Scientist: The surface our nanobody covers is a helix and a neighbouring strand of PurS, a subunit of phosphoribosylformylglycinamidine synthase from Atribacterota. Both chains are numbered sequentially, with no antibody numbering scheme.

Target: MRFRGKIVITLKPGVFDPQGVTIKSALHSLGYQETDEVKTGKYFEINLDSNNLDTAQKRLEEMCDQLLANPVIENFHFTVEPSDN

Starting nanobody: QVQLQESGGGLVQAGESLRLSCAASGGTIDDYSMGWFRQAPGKEREFVASIRKNSPSTYAMDFVKGRFTISRDNSKNTLYLQMNSLKPEDTAVYYCAAREEKSLISSEDSVDYWGQGTQVTVSS

Structure prediction before any mutation:
């Protein structure tokens, strides 16, 4: 069966985000001075074959733990759905 | 052994919001992966969302994406489910669930402890 995982990786609270700080400064220079905080993250869409939804979820969680997220500084949030592709 | 008690259910109109609470006793909620399930009339209990122990990392079903948010308040030893933009299809008994293992809850088979359930009814 085909599944699609949609994964958002975010920095933990309090972790410094230099890209976010740079983007905030650029937004201020473009006239968007109402911007207070910019936080950046990563997004992945992963298509996989699996026997069932529970197995797909477990594999995606493992991928987050082992590669996609740095567990020291990042959190992950994902959904999984059956897919035709 | 942890004991779980849900509250905050009730009757609401479509489009409104509710926040469910799950109070834990006999254990510290952050030591468990926690989750919410629901059971609509005549249907099997289905997974909604879960949050990993010692972490805000989460997993949710696609049908609730963007509308429901799972969270945990360790100072109150309580799990929450914020439900926004409620639809009649969300009418169900909602159950709190806990798992001793680190892995996220994804199915009934991964649950070690269940709450009693709280009724949510969404009228059109």
């Amino acid at each position: 069966m085909r599944f699609r995982g949609k994964i958002v990786i975010t920095l933990k609270p309090g972790v410094f985000d230099p890209q976010g700080v740079t983007i905030k400064s650029a937004l201020h220079s473009l006239g968007y001075q109402e911007t207070d905080e910019v936080k950046t993250g990563k997004y992945f869409e992963i298509n996989l074959d699996s026997n069932n939804l529970d197995t797909a979820q477990k594999r995606l969680e493992e991928m987050c733990d082992q590669l996609l997220a740095n567990p020291v500084i990042e959190n992950f949030h994902f959904t999984v759905e059956p897919s035709d592709n | 052994q942890v004991q779980l008690q849900e509250s905050g259910g009730g009757l609401v109109q479509a489009g409104e919001s509710l926040r469910l609470s799950c109070a834990a006793s006999g254990g510290t909620i952050d030591d468990y992966s926690m989750g919410w399930f629901r059971q609509a009339p005549g249907k099997e209990r289905e997974f909604v969302a879960s949050i990993r122990k010692n972490s805000p990392s989460t997993y949710a079903m696609d049908f609730v994406k963007g509308r429901f948010t799972i969270s945990r308040d360790n100072s109150k030893n309580t799990l929450y489910l914020q439900m926004n933009s409620l639809k009649p299809e969300d009418t169900a008994v909602y159950y709190c669930a806990a798992r001793e293992e680190k892995s996220l809850i994804s199915s009934e088979d991964s649950v070690d402890y269940w709450g009693q359930g709280t009724q949510v009814t969404v009228s059109s």

Colleague: Every structure and change in binding here comes from computation, with no laboratory measurement. The starting design is the current lead, and the prediction cannot place it reliably on the target.

Scientist: What does L104S do in the binder's CDR3?

Colleague: L104 has no dependable contacts to begin with, and the candidate ranks lower. Serine gives up a hydrophobic side chain, but the placement stays too uncertain to blame that.

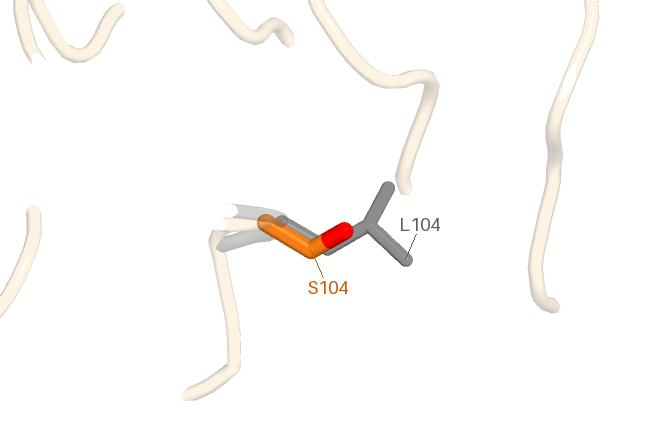
L104S, old binder overlaid on the new pose, with the old side chain gray and the new orange; target residues, blue elsewhere, are too distant to appear. Dashes in these pictures mark polar contacts in a single prediction; the text follows the consensus of the predictions, so the two can differ.

Scientist: And R52H, in CDR2?

Colleague: R52's partners are unknown in this design. Predicted binding is reduced. Histidine is shorter and mostly uncharged, though no reliable complex emerges to show whether that matters.

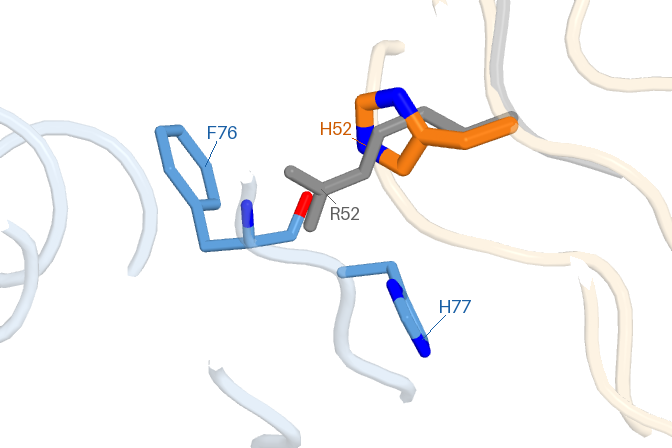
R52H, old binder overlaid on the new pose, with target F76 and H77.

Scientist: What about L104M?

Colleague: Starting from the same unplaced leucine, this candidate is predicted to bind worse. Methionine is hydrophobic too, but unbranched and more flexible, and the docking remains unresolved.

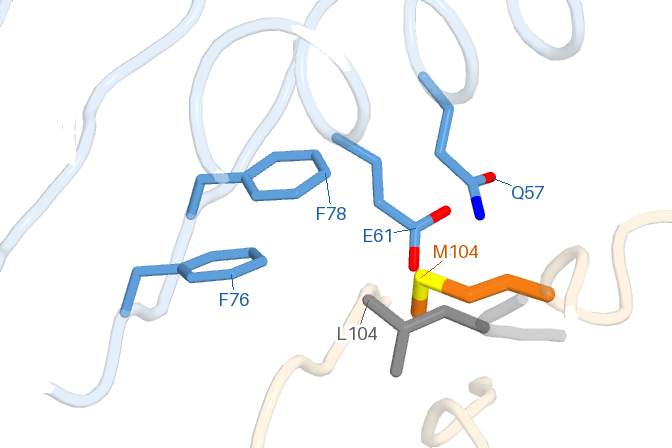
L104M with target Q57, E61, F76 and F78.

Scientist: How does S57D fare in CDR2?

Colleague: S57 has no established partner, and the replacement is predicted to diminish binding. The added negative charge brings no trustworthy contacts.

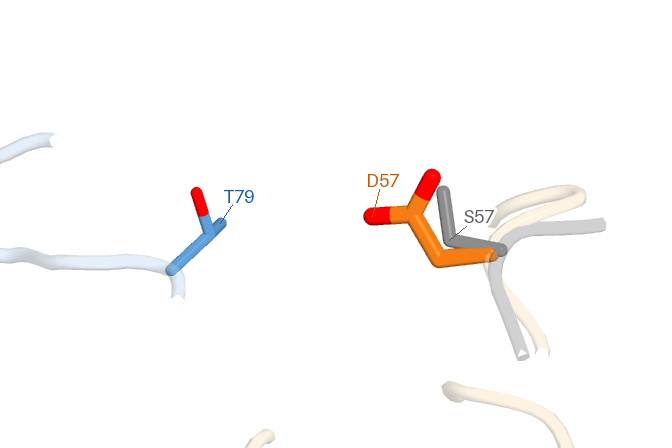
S57D, old binder overlaid on the new pose, with target T79.

Scientist: And the opposite charge, S57R?

Colleague: Replacing that serine with arginine gives a candidate that ranks lower. Its position on the target is still in doubt.

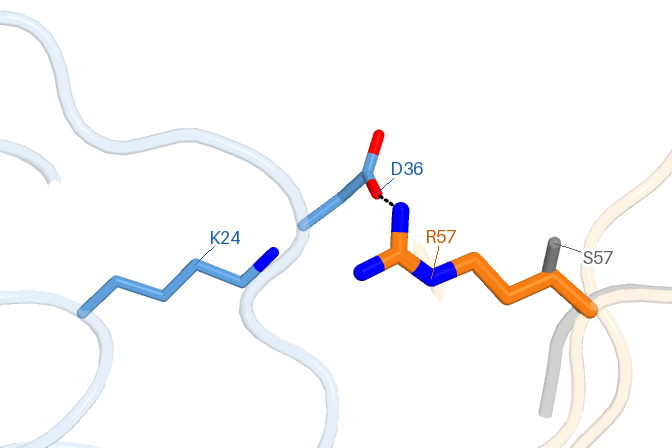
S57R, old binder overlaid on the new pose, with target K24 and D36.

Scientist: What about an aromatic ring there, S57Y?

Colleague: It is expected to be a weaker binder, again without a settled placement. Acidic, basic and aromatic replacements all trail serine, so a small residue may suit this position, although no contacts confirm it.

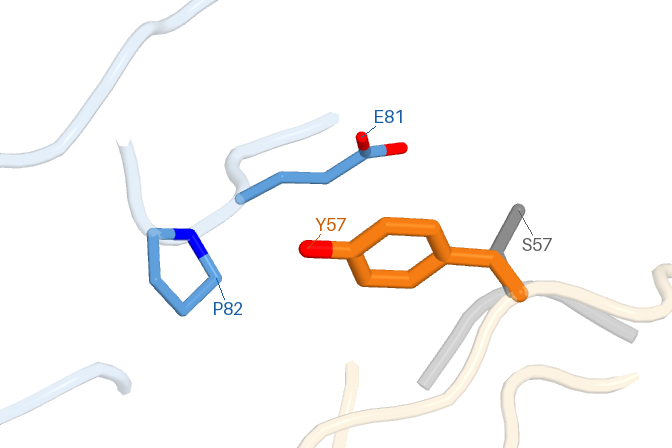
S57Y, old binder overlaid on the new pose, with target E81 and P82.

Scientist: Back in CDR3, what does L104K do?

Colleague: The leucine still has no known partners, and predicted binding is reduced. Lysine puts a charge on a hydrophobic position, but the complex is too uncertain to explain the result.

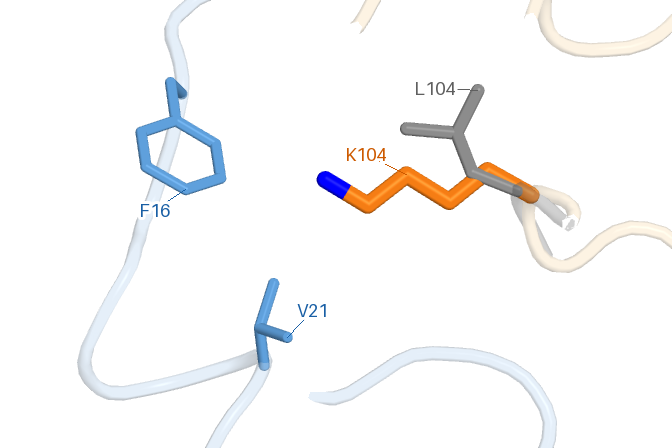
L104K, old binder overlaid on the new pose, with target F16 and V21.

Scientist: And S103K, next door?

Colleague: S103 likewise has no reliable contacts. This candidate ranks higher and becomes the current lead. The nanobody now takes a defined position, with K103 lying against the target's E61 and forming a salt bridge with its D65. These acids sit about a helical turn apart, so a long, positive side chain probably helps anchor CDR3 beside them.

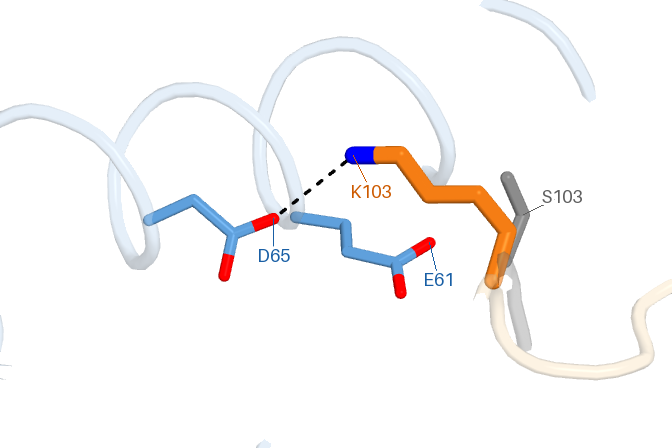
S103K with target E61 and D65.

Scientist: With K103 carried forward, what about Y59I in CDR2?

Colleague: Y59 rests against Q57 of the target helix and F78, T79 and V80 of the strand. Predicted binding is essentially unchanged, so the tyrosine stays. Isoleucine touches only Q57 and F78, and the binder's S106 loses its hydrogen bond to Q57. The ring's wider reach seems dispensable.

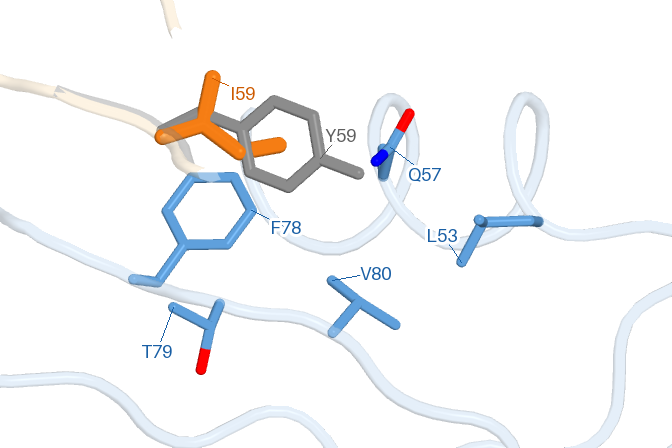
Y59I with target L53, Q57, F78, T79 and V80.

Scientist: And Y59L?

Colleague: It replaces the same tyrosine spanning helix and strand. The candidate is predicted to bind far better and is now the current lead. Leucine touches target Q57 and F78, and the binder's S106 loses its bond to Q57, just as with isoleucine, so the contacts don't explain the difference. Perhaps leucine, which branches farther from the backbone, fits more comfortably there.

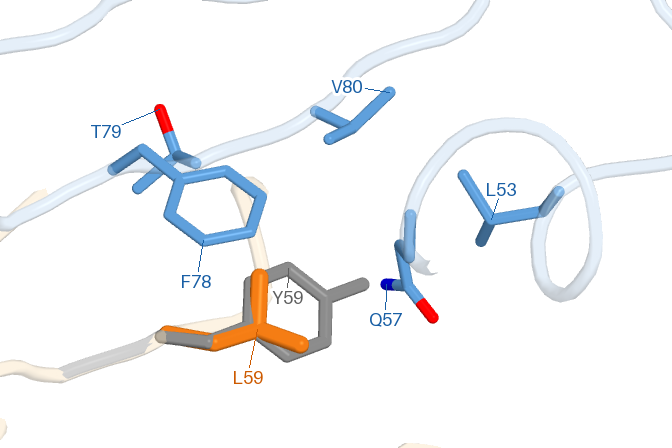
Y59L with target L53, Q57, F78, T79 and V80.

Scientist: Building on K103 and L59, what does P56D do in CDR2?

Colleague: P56 sits against the target's N75 and has a backbone hydrogen bond with its H77. The replacement is predicted to boost binding, and it joins the current lead. D56 instead makes a hydrogen bond to N75, also involving backbone. No salt bridge appears, so the benefit may come from removing proline's rigid ring and letting the loop settle against the strand.

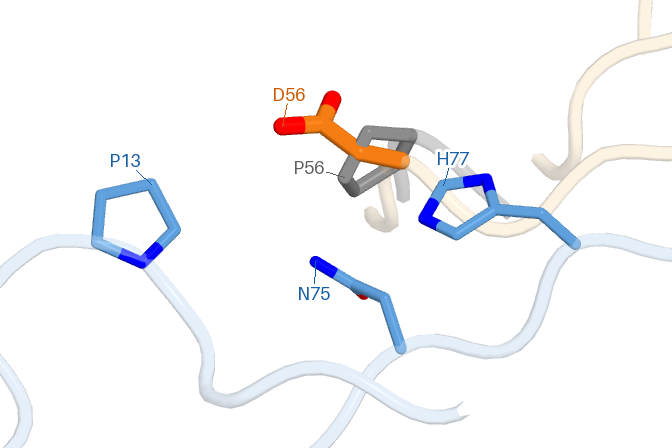
P56D with target P13, N75 and H77.

Scientist: What happens with S106W in CDR3?

Colleague: In the current lead, S106 hydrogen-bonds to D54 on the target helix. This candidate ranks far lower. Tryptophan finds no lasting partner, while the binder's I105 comes against target Q57 and K58. The binder's L59, M61 and K103 also lose their packing with target Q57, L53 and E61, respectively. The rigid bulk probably shifts the nanobody along this polar surface.

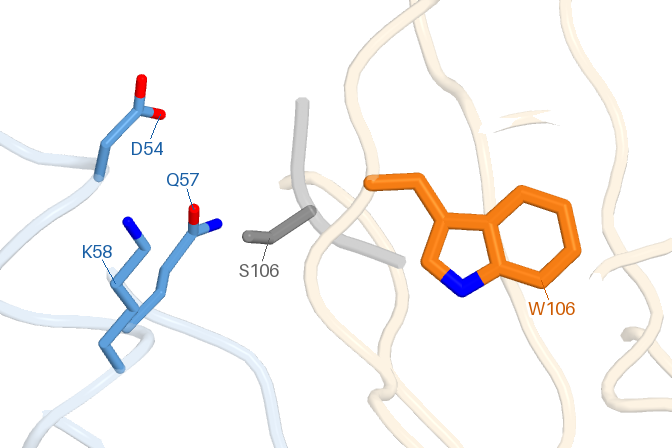
S106W with target D54, Q57 and K58.

Scientist: And S106R?

Colleague: Again the serine's hydrogen bond to target D54 is at stake. Predicted binding is about the same, and the current lead keeps serine. Arginine forms a salt bridge with D54 and lies along target Q57 and K58, but the binder's K103 stops touching E61. The gains and the loss may cancel. Evidently a large residue can fit if it is flexible and complements the acid.

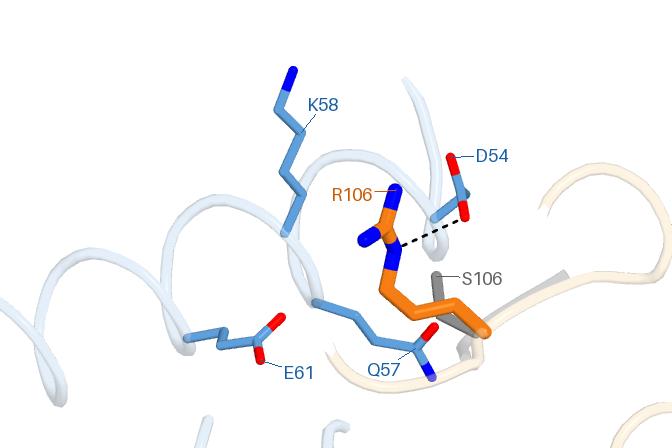
S106R with target D54, Q57, K58 and E61.

Scientist: What about S106D?

Colleague: Exchanging that same hydroxyl for a carboxylate gives what is expected to be a much weaker binder. The prediction no longer settles on a placement. Repulsion from the target's D54 is a likely cause, consistent with serine and arginine both being accepted.

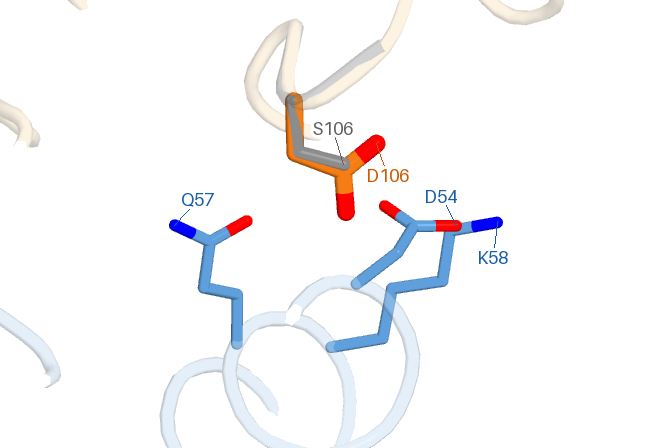
S106D, overlaid on the earlier design's pose, with target D54, Q57 and K58.

Scientist: How does L104Y fare in the current lead?

Colleague: Here L104 nestles against the target's E61 and F76 and has a backbone hydrogen bond with E61. Predicted binding is greatly reduced, and the docking becomes unreliable. Tyrosine may be too large for the space between helix and strand. Serine, methionine and lysine also trailed leucine in the starting design, which suggests that both shape and hydrophobicity matter.

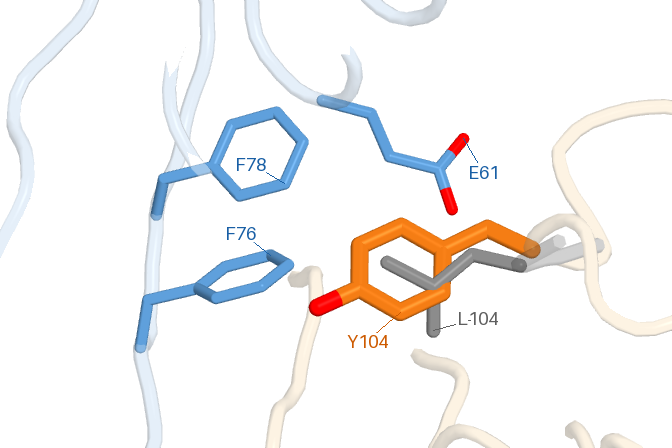
L104Y with target E61, F76 and F78.

Scientist: And T58L, in CDR2?

Colleague: T58 forms backbone-to-backbone hydrogen bonds with target F76 and F78, as paired strands do, and also hydrogen-bonds to H77. The candidate ranks lower. Leucine keeps the backbone pairing but merely rests against H77, and the binder's K65 comes near the target's K6, a like charge. Losing threonine's hydroxyl probably costs something, and the repulsion may add to it.

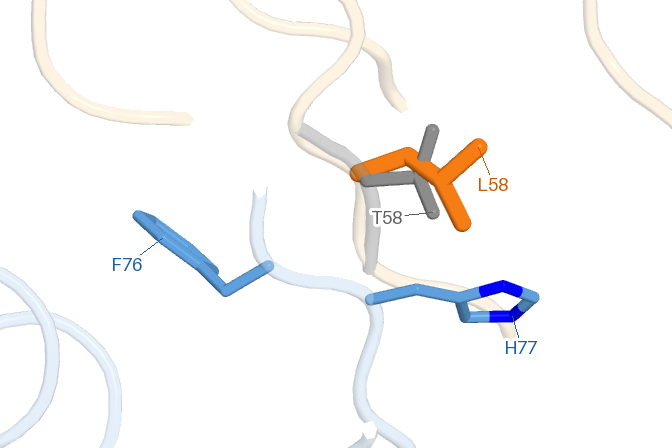
T58L with target F76 and H77.

Scientist: What does R52F do in that loop?

Colleague: R52 now lies against the target's E61 and F76 and forms salt bridges with E61 and D65. The candidate is predicted to bind far worse, with no dependable placement. Phenylalanine could in principle pack with F76 but cannot pair with the acids. Histidine also fell short earlier, so arginine's charge and reach both seem important.

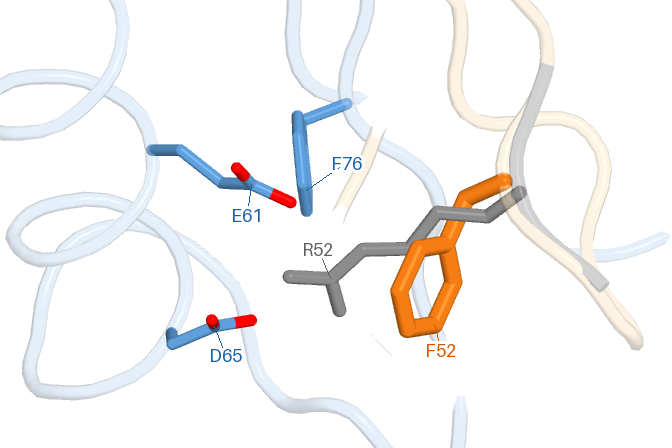
R52F, overlaid on the earlier design's pose, with target E61, D65 and F76.

Scientist: Which design comes out on top overall?

Colleague: The one combining S103K, Y59L and P56D. It ranks far higher than the start, and its interface is predicted with confidence.

Final nanobody: QVQLQESGGGLVQAGESLRLSCAASGGTIDDYSMGWFRQAPGKEREFVASIRKNSDSTLAMDFVKGRFTISRDNSKNTLYLQMNSLKPEDTAVYYCAAREEKKLISSEDSVDYWGQGTQVTVSS

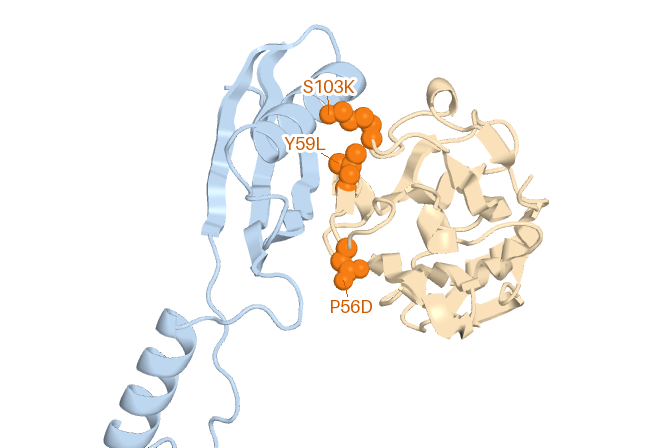
The final complex, with the target pale blue, the binder pale orange and the side chains changed from the start as orange spheres.

Scientist: So what does this target want from a binder?

Colleague: The predictions favor long, positive side chains facing the helix's E61 and D65, supplied by the binder's R52 and K103. They also favor leucines where helix meets strand, with L59 against target Q57 and F78, and L104 against E61 and F76. Opposite target D54, binder position 106 suits a hydrogen-bond donor such as serine or arginine.

Along the strand, the binder's T58 and framework A60 pair backbones with the target, and threonine adds a bond to H77. The binder's small S57 meets target F76, and aspartate is favored over proline at 56, beside target N75. Framework M61 touches target L53, while D62 sits close to the like-charged target E81, but no candidate tests either.

The predictions argue against an acid or tryptophan at binder position 106, a ring in place of R52, larger residues at 57, and losing the hydroxyl at 58. They also discourage treating hydrophobic residues as interchangeable, since leucine outranks isoleucine at 59 and methionine at 104.